The starting design is a 64-residue minibinder of three helices, modelled against the RNA 2',3'-cyclic phosphodiesterase of Thermotoga maritima. Its third helix lies across the target's strands, while the other two make contacts alongside.

Target sequence: MRTFIAIDVNEEVKKQASEIIEKLMKRGFGATWVSEENMHLTLFFLGEVDEQKISEIAEHLCRRVRGFPSFSFTVKGFGYFKRKMSPRVFWLGVENTDRLMKLYEELRNELSHHGFSFEEKFVPHITIGRVKYYPDKWEKLIEDIDFPPIEVAVDRFKIYSSTLTPTGPIYKVLYECQFEGGLIRYA

Starting binder sequence: HRPLTPEERAYVEETVREAREIVAEAEDPDSPNALAAKMIIRYVEDRGGDPDFDEFLLFLAIMF

Here is the predicted structure of the unmutated complex.
């Protein structure tokens, strides 16, 4: 299964992000827009992993972070990745990240025992669209777009499978790790 | 995995070429753009320049 680990965002972030997406669409931007159900903060992309290995990883990750204190991060700001004159990705920024970075490092260290190696540096963000086409003077057309500060409470993370379809990726929750409640298996 | 088509290979190669330019031109090597570009380069290099194309698209969609 093509597997990744992520933190869900709340409904307030999703609604505000969808309003930005609508603005961008009306201004002539075309993208593979991220649906609200697919909006998340990705921690790790594991790639192809067999089901038995995923189960083992899930148990060890969840044991590693048992009792990890619940925390918040702040979703704030609108940004983009670009190549020269072309926008490629639109994203929401993330601030107040000290505890998030501690969680990332704990999970990264555990994953290293399972044959995965990830960069020590991690830039948390929430992707809202992968750009296909854009209007002339597009930089001017995004200058007034901003994202107000919204706090997201974190007390768990999820392990997803992903499948590429003609209409975009489909994500299924395989496991959920609650810092206080432990591991939940979904399928 | 199945072999890349010529079109798929061109897409992967162009994506890596663009990422290498971003890294080379970055004023701050730890900027969000530079770190994203490095992740793409590493992903493709770890797969010998020949990734599974559906996995590559999922990697891009999930990470960026």

On helix 3, Ile62 sits among the target's Phe4, Thr42, Phe45 and Tyr171. Helix 2 runs past target Phe81 and Val123, and helix 1 offers glutamates to target Arg83 and Arg88. All structures and effects on binding here are computed, not measured. Each mutant is made from, and compared with, the best design so far, called the baseline.

The first mutant changes Pro32 to Lys, early in helix 2, where the proline rests against target Val123. The edit is predicted to be beneficial and enters the baseline. Lys32 keeps Val123 and also reaches the target's Phe81 and Trp91. It forms no salt bridge, so the gain probably comes from laying its long aliphatic stem along this hydrophobic patch.

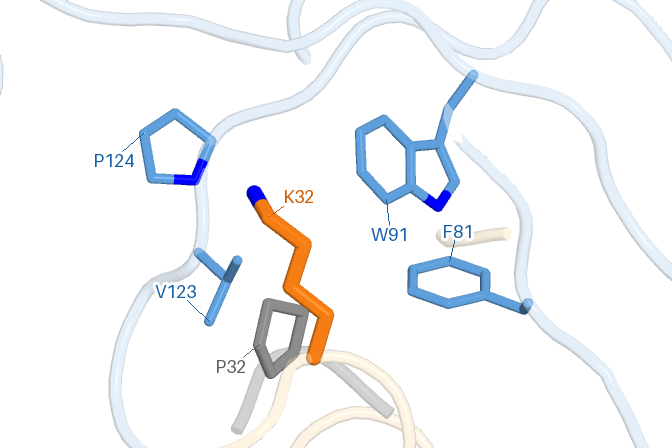
Pro32 to Lys, with the old side chain gray, the new one orange, and target Phe81, Trp91, Val123 and Pro124 blue. Each close-up shows one of several predicted models, with close polar atoms joined by dashes; some don't hold up in repeat predictions, and the text doesn't count them.

The next mutant combines Lys32 to Trp, Ala36 to Met and Ala61 to Gln. Lys32 lies on that patch, Ala36 touches target Phe81, and Ala61 only grazes target Arg130 and Tyr171. Computed binding is essentially unchanged, and the baseline stays. Trp32 and Met36 both extend to target His125, and Gln61 engages Arg130, but helix 3 loses some contact with target Thr163 and Leu164. The gains and losses may cancel.

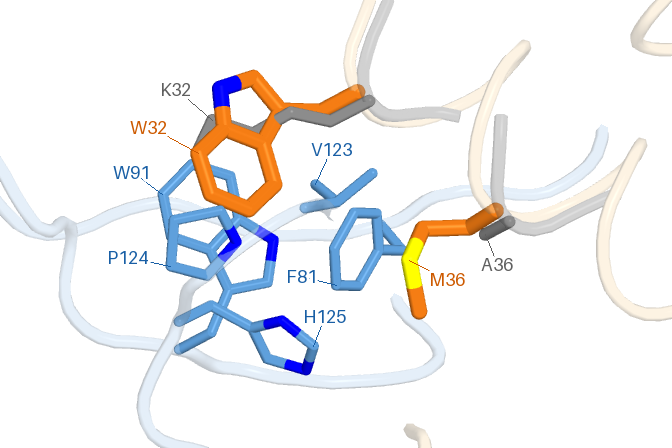
Lys32 to Trp and Ala36 to Met, beside target Phe81, Trp91, Val123 and His125.

Ile62 to Trp alters the residue enclosed by target Phe4, Thr42, Phe45 and Tyr171, whose backbone also hydrogen-bonds to Thr42. This mutant is predicted to bind far worse. The binder can no longer be placed reliably, so there are no new contacts to read, but an indole is plausibly too large for the pocket.

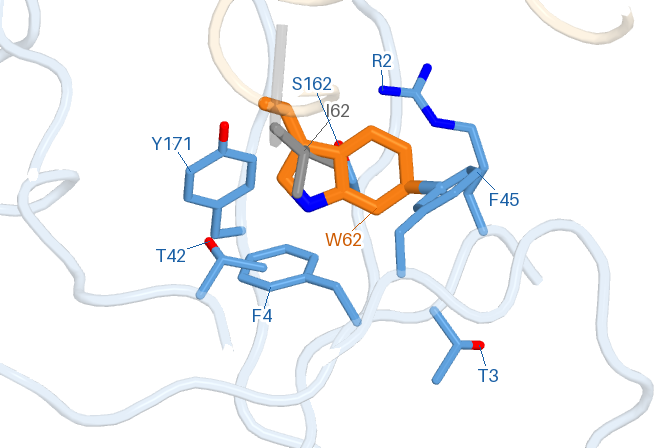
Ile62 to Trp, among target residues including Phe4, Thr42, Phe45 and Tyr171.

On helix 2, Tyr43 to Trp exchanges an aromatic ring that leans on target Phe45. The edit is predicted to be neutral and is not kept. Tryptophan meets the same phenylalanine, which suggests that either ring can provide this contact.

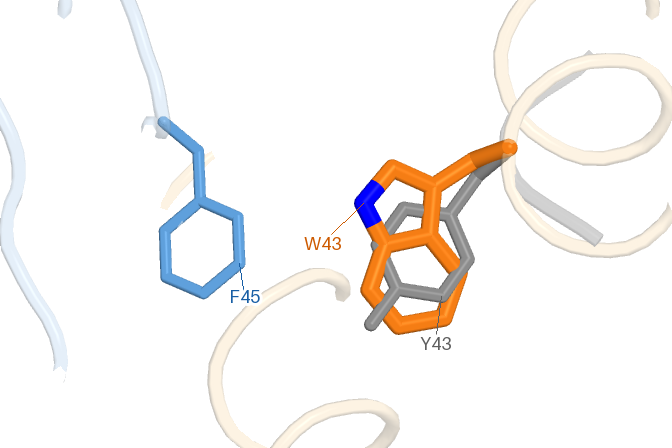
Tyr43 to Trp, next to target Phe45.

Lys32 to Ile, Asn33 to Phe and Leu57 to Phe come together. Lys32 covers target Phe81, Trp91 and Val123; Asn33 touches Phe81 and hydrogen-bonds to the backbone of target Lys82; Leu57 meets target Leu164. Computed binding goes down. Ile32 no longer reaches Phe81, Phe33 touches Lys82 without the hydrogen bond, and Phe57 finds no additional partner. Losing that bond may contribute, though no single edit can be blamed.

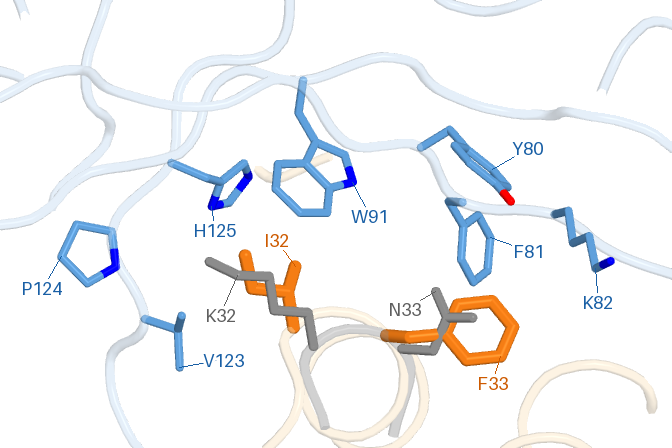
Lys32 to Ile and Asn33 to Phe, near target Phe81, Lys82, Trp91 and Val123.

Along helix 3, another mutant carries Asp54 to Glu, Leu57 to Glu and Ala61 to Met. Asp54 and Leu57 both touch target Leu164, while Ala61 hardly reaches the surface. The combination is computed to be favorable, and all three edits join the baseline. Glu54 forms a salt bridge with target Arg2, Glu57 keeps Leu164, and Met61 lies against target Leu164 and Pro169. Extra reach, to a charge and to a nonpolar surface, is a likely explanation, but the contributions cannot be separated here.

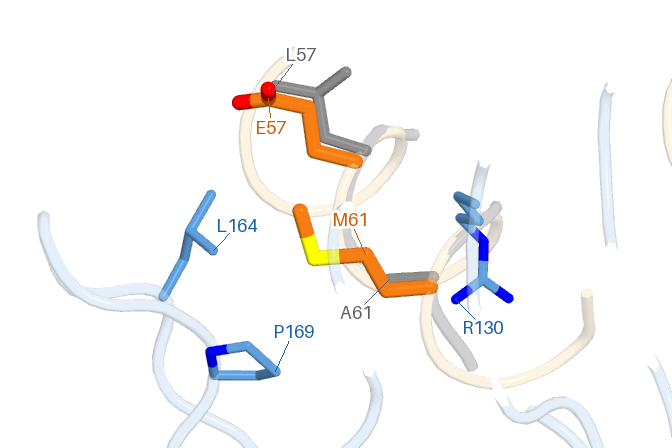
Ala61 to Met and Leu57 to Glu, with target Arg130, Leu164 and Pro169.

Glu55 to Asp shortens a side chain that runs along target Arg2, Phe45 and Gly47 and hydrogen-bonds to the backbone of Glu48. It is predicted to be strongly deleterious. Asp55 gains a salt bridge with Arg2, but loses Phe45, Gly47 and the hydrogen bond while staying near the negative charge of Glu48. The position seems to depend on glutamate's length, for which charge alone cannot substitute.

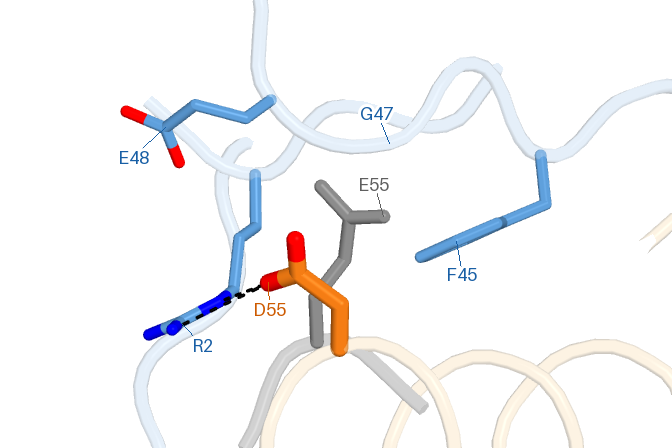
Glu55 to Asp, with target Arg2, Phe45, Gly47 and Glu48.

His1 to Met and Ala24 to Glu, both at positions without a steady target partner, accompany Lys32 to Pro. In this baseline the lysine touches target Trp91 and Val123. The mutant is predicted to bind worse. Met1 and Glu24 stay out of the interface, while Pro32 touches Phe81 and Val123 but misses Trp91. Given the first mutant, the proline is the likeliest cause.

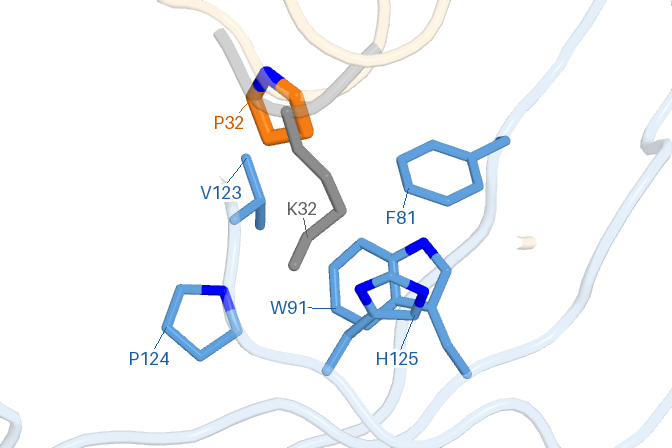
Lys32 to Pro, beside target Phe81, Trp91, Val123 and His125.

At the binder's C-terminus, Phe64 to Met replaces a residue whose backbone hydrogen-bonds to target Thr127 and Arg130. Computed binding holds about level, and phenylalanine stays. Met64 keeps the bond to Thr127, although both it and binder Leu60 lose theirs to Arg130. A residue that works through its backbone may be fairly tolerant of side-chain changes.

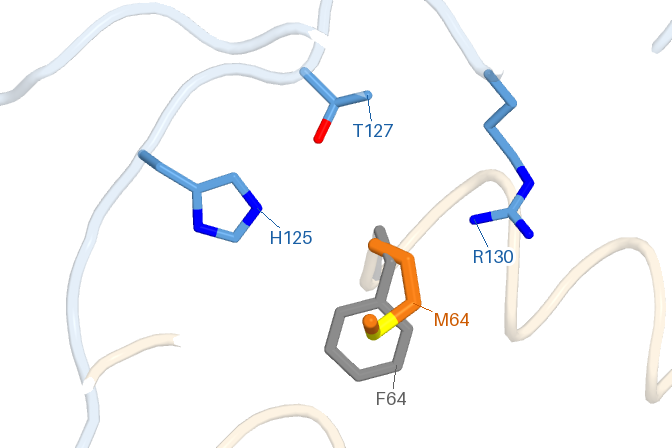
Phe64 to Met, near target His125, Thr127 and Arg130.

Lys32 to Met removes the charge from the side chain lying on target Trp91 and Val123. The effect is predicted to be neutral, so lysine remains. Met32 holds both contacts and adds target Phe81 and His125. This supports the idea that length and nonpolar surface matter here more than the amino group.

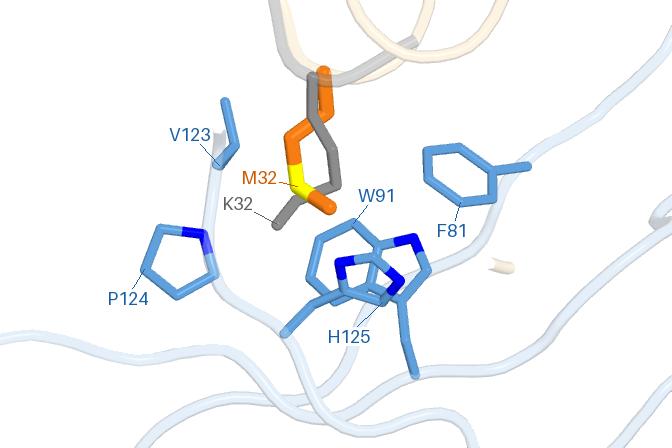
Lys32 to Met, with target Phe81, Trp91, Val123 and His125.

With Ile62 to Lys, the edit falls again between target Phe4, Thr42, Phe45 and Tyr171. Computed binding drops sharply, and no dependable bound arrangement emerges. Presumably it costs too much to strip water from a charged group in this largely aromatic pocket.

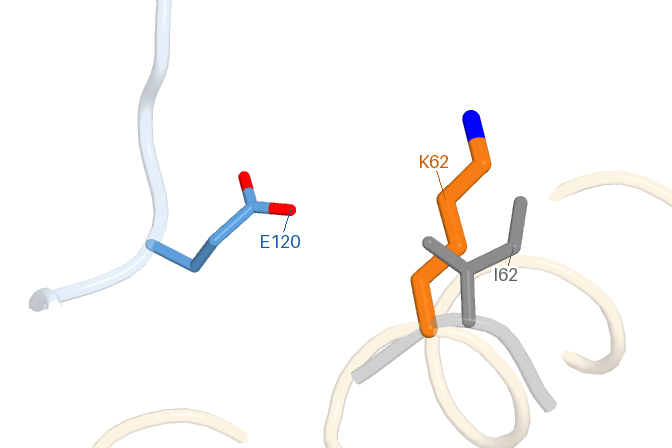
Ile62 to Lys, with the old binder laid onto the new pose and target Glu120 drawn.

The next mutant joins Ile22 to Asp, Lys32 to Tyr and Phe59 to Asp. On the target, Ile22 touches Phe81 and Arg83, Lys32 touches Trp91 and Val123, and Phe59 touches Phe45. The set is computed to be highly unfavorable. Tyr32 keeps its partners and adds His125, while Asp22 and Asp59 pair with target Arg83 and Arg2, respectively. However, salt bridges to target Lys121 and Glu119 disappear. Putting carboxylates against aromatic rings may cost more than the new pairs return, though no edit is isolated.

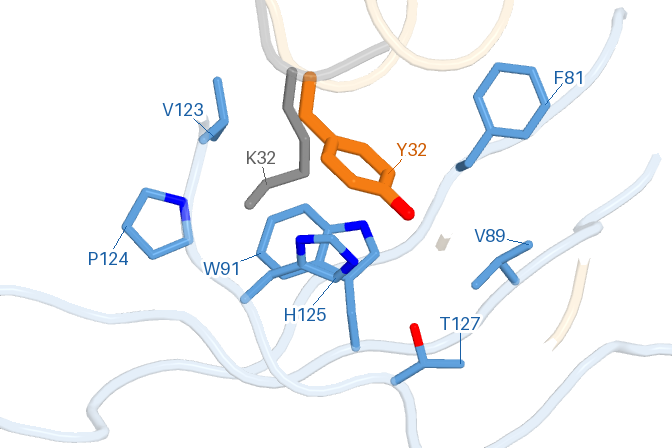
Lys32 to Tyr, among target residues including Trp91, Val123 and His125.

Lys38 to Arg changes a helix 2 residue that has no consistent contact with the target. Computed binding goes up, and Arg38 becomes part of the baseline. It forms a salt bridge with target Glu119, which binder Arg42 also engages. The longer side chain and broad guanidinium group probably span a gap that lysine does not.

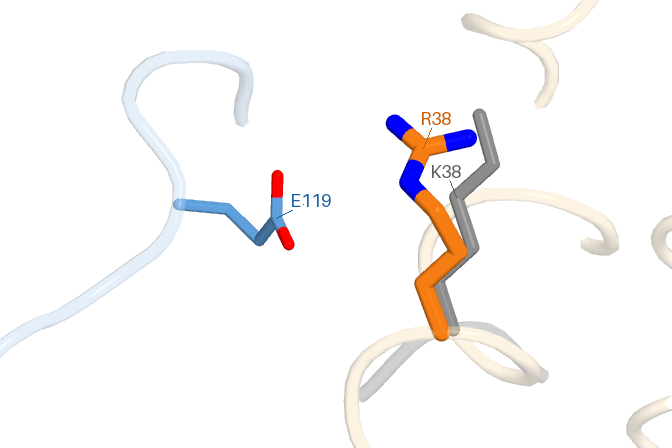
Lys38 to Arg, with target Glu119.

On helix 1, Ile22 to Tyr places a ring where isoleucine touches target Phe81 and Arg83. The edit is predicted to be deleterious. Tyr22 retains only Phe81, and farther away binder Met61 loses a backbone hydrogen bond to target Arg130. A compact aliphatic side chain appears to fit this spot better.

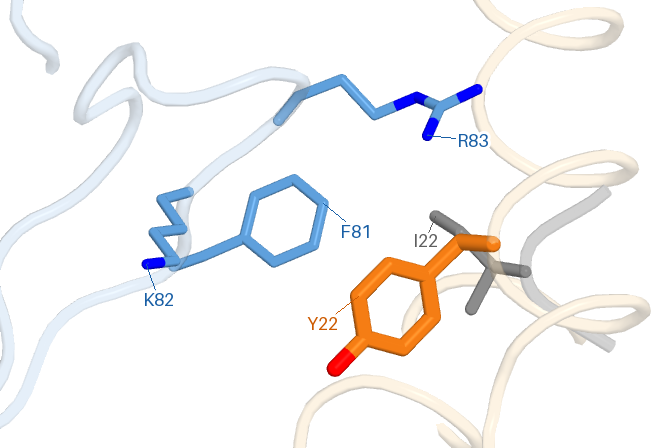
Ile22 to Tyr, beside target Phe81, Lys82 and Arg83.

Leu58 to Ile, Phe59 to Trp and Ile62 to Gly all lie on helix 3. Leu58 contacts target Arg2 and Ser162 through Leu164, Phe59 meets target Phe45, and Ile62 occupies its aromatic pocket. This mutant is predicted to bind much worse, and its position on the target is uncertain. Glycine would empty the pocket and could loosen the helix, but the other two edits may share the blame.

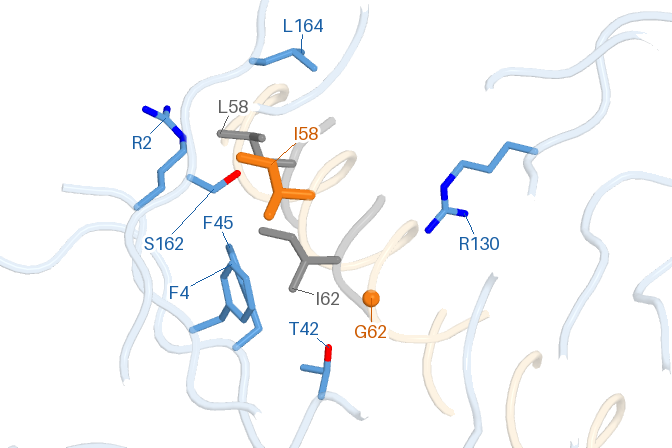
Leu58 to Ile and Ile62 to Gly, with target residues including Arg2, Phe4, Phe45 and Leu164.

Glu54 to Phe replaces one of the acids paired with target Arg2. The change is computed to be very unfavorable. Phe54 merely brushes Arg2 and Leu164, and binder Glu21 and Glu25 also lose their salt bridges to target Arg83. The pairing with Arg2 thus looks important, although local contacts do not explain the changes on helix 1.

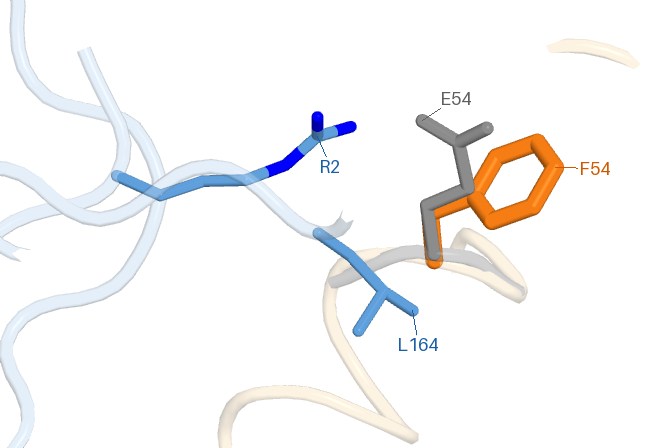
Glu54 to Phe, near target Arg2 and Leu164.

Lys32 to Met recurs on the baseline containing Arg38, where the lysine touches target Trp91, Val123 and His125. Computed binding scarcely moves, and the edit is not kept. Methionine contacts the same residues, again suggesting that the charge is dispensable.

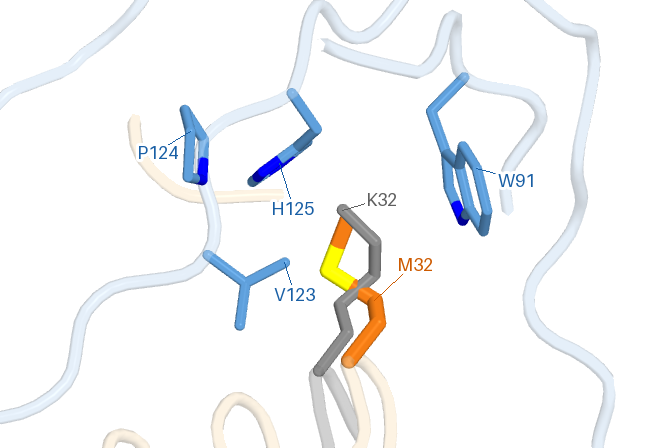
Lys32 to Met, beside target Trp91, Val123, Pro124 and His125.

The best design overall carries Pro32 to Lys, Lys38 to Arg, Asp54 to Glu, Leu57 to Glu and Ala61 to Met. It is predicted to bind far better than the starting design, with a confidently modelled interface.

Final binder sequence: HRPLTPEERAYVEETVREAREIVAEAEDPDSKNALAARMIIRYVEDRGGDPDFEEFELFLMIMF

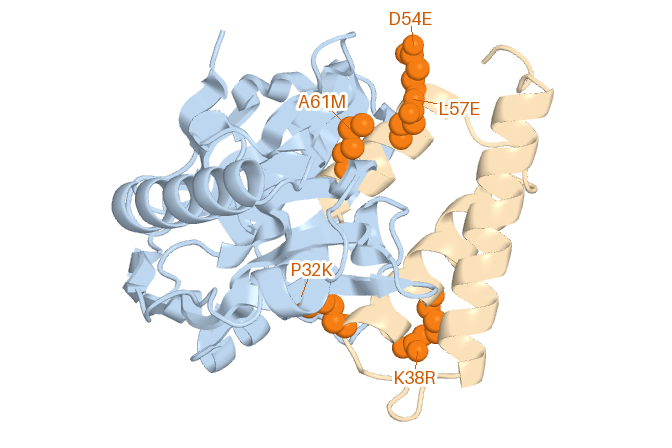
The whole final complex, with the target pale blue, the binder pale orange, and side chains that differ from the start as orange spheres.

Against this target, the predictions favor a binder anchored by helix 3. Ile62 fills the aromatic pocket, flanked by nonpolar Leu58, Phe59, Met61 and Met63, while the C-terminal backbone hydrogen-bonds to target Thr42, His125, Thr127 and Arg130. Glutamate is favored at binder position 54, to pair with target Arg2, and at 55, to reach the backbone of target Glu48. Glu57 and Met61 belong to a favorable combination, but their separate value is untested.

On the other helices, the predictions favor a long side chain such as lysine or methionine at 32, reaching target Trp91, along with arginine at 38 for target Glu119 and isoleucine at 22. Positions 43 and 64 tolerate tryptophan and methionine, respectively, without gain. The choices to avoid are a bulky or charged residue at 62, a shorter acid at 55, phenylalanine at 54, proline at 32 and tyrosine at 22. A new salt bridge is not expected to help if it comes at the price of existing nonpolar contacts and hydrogen bonds.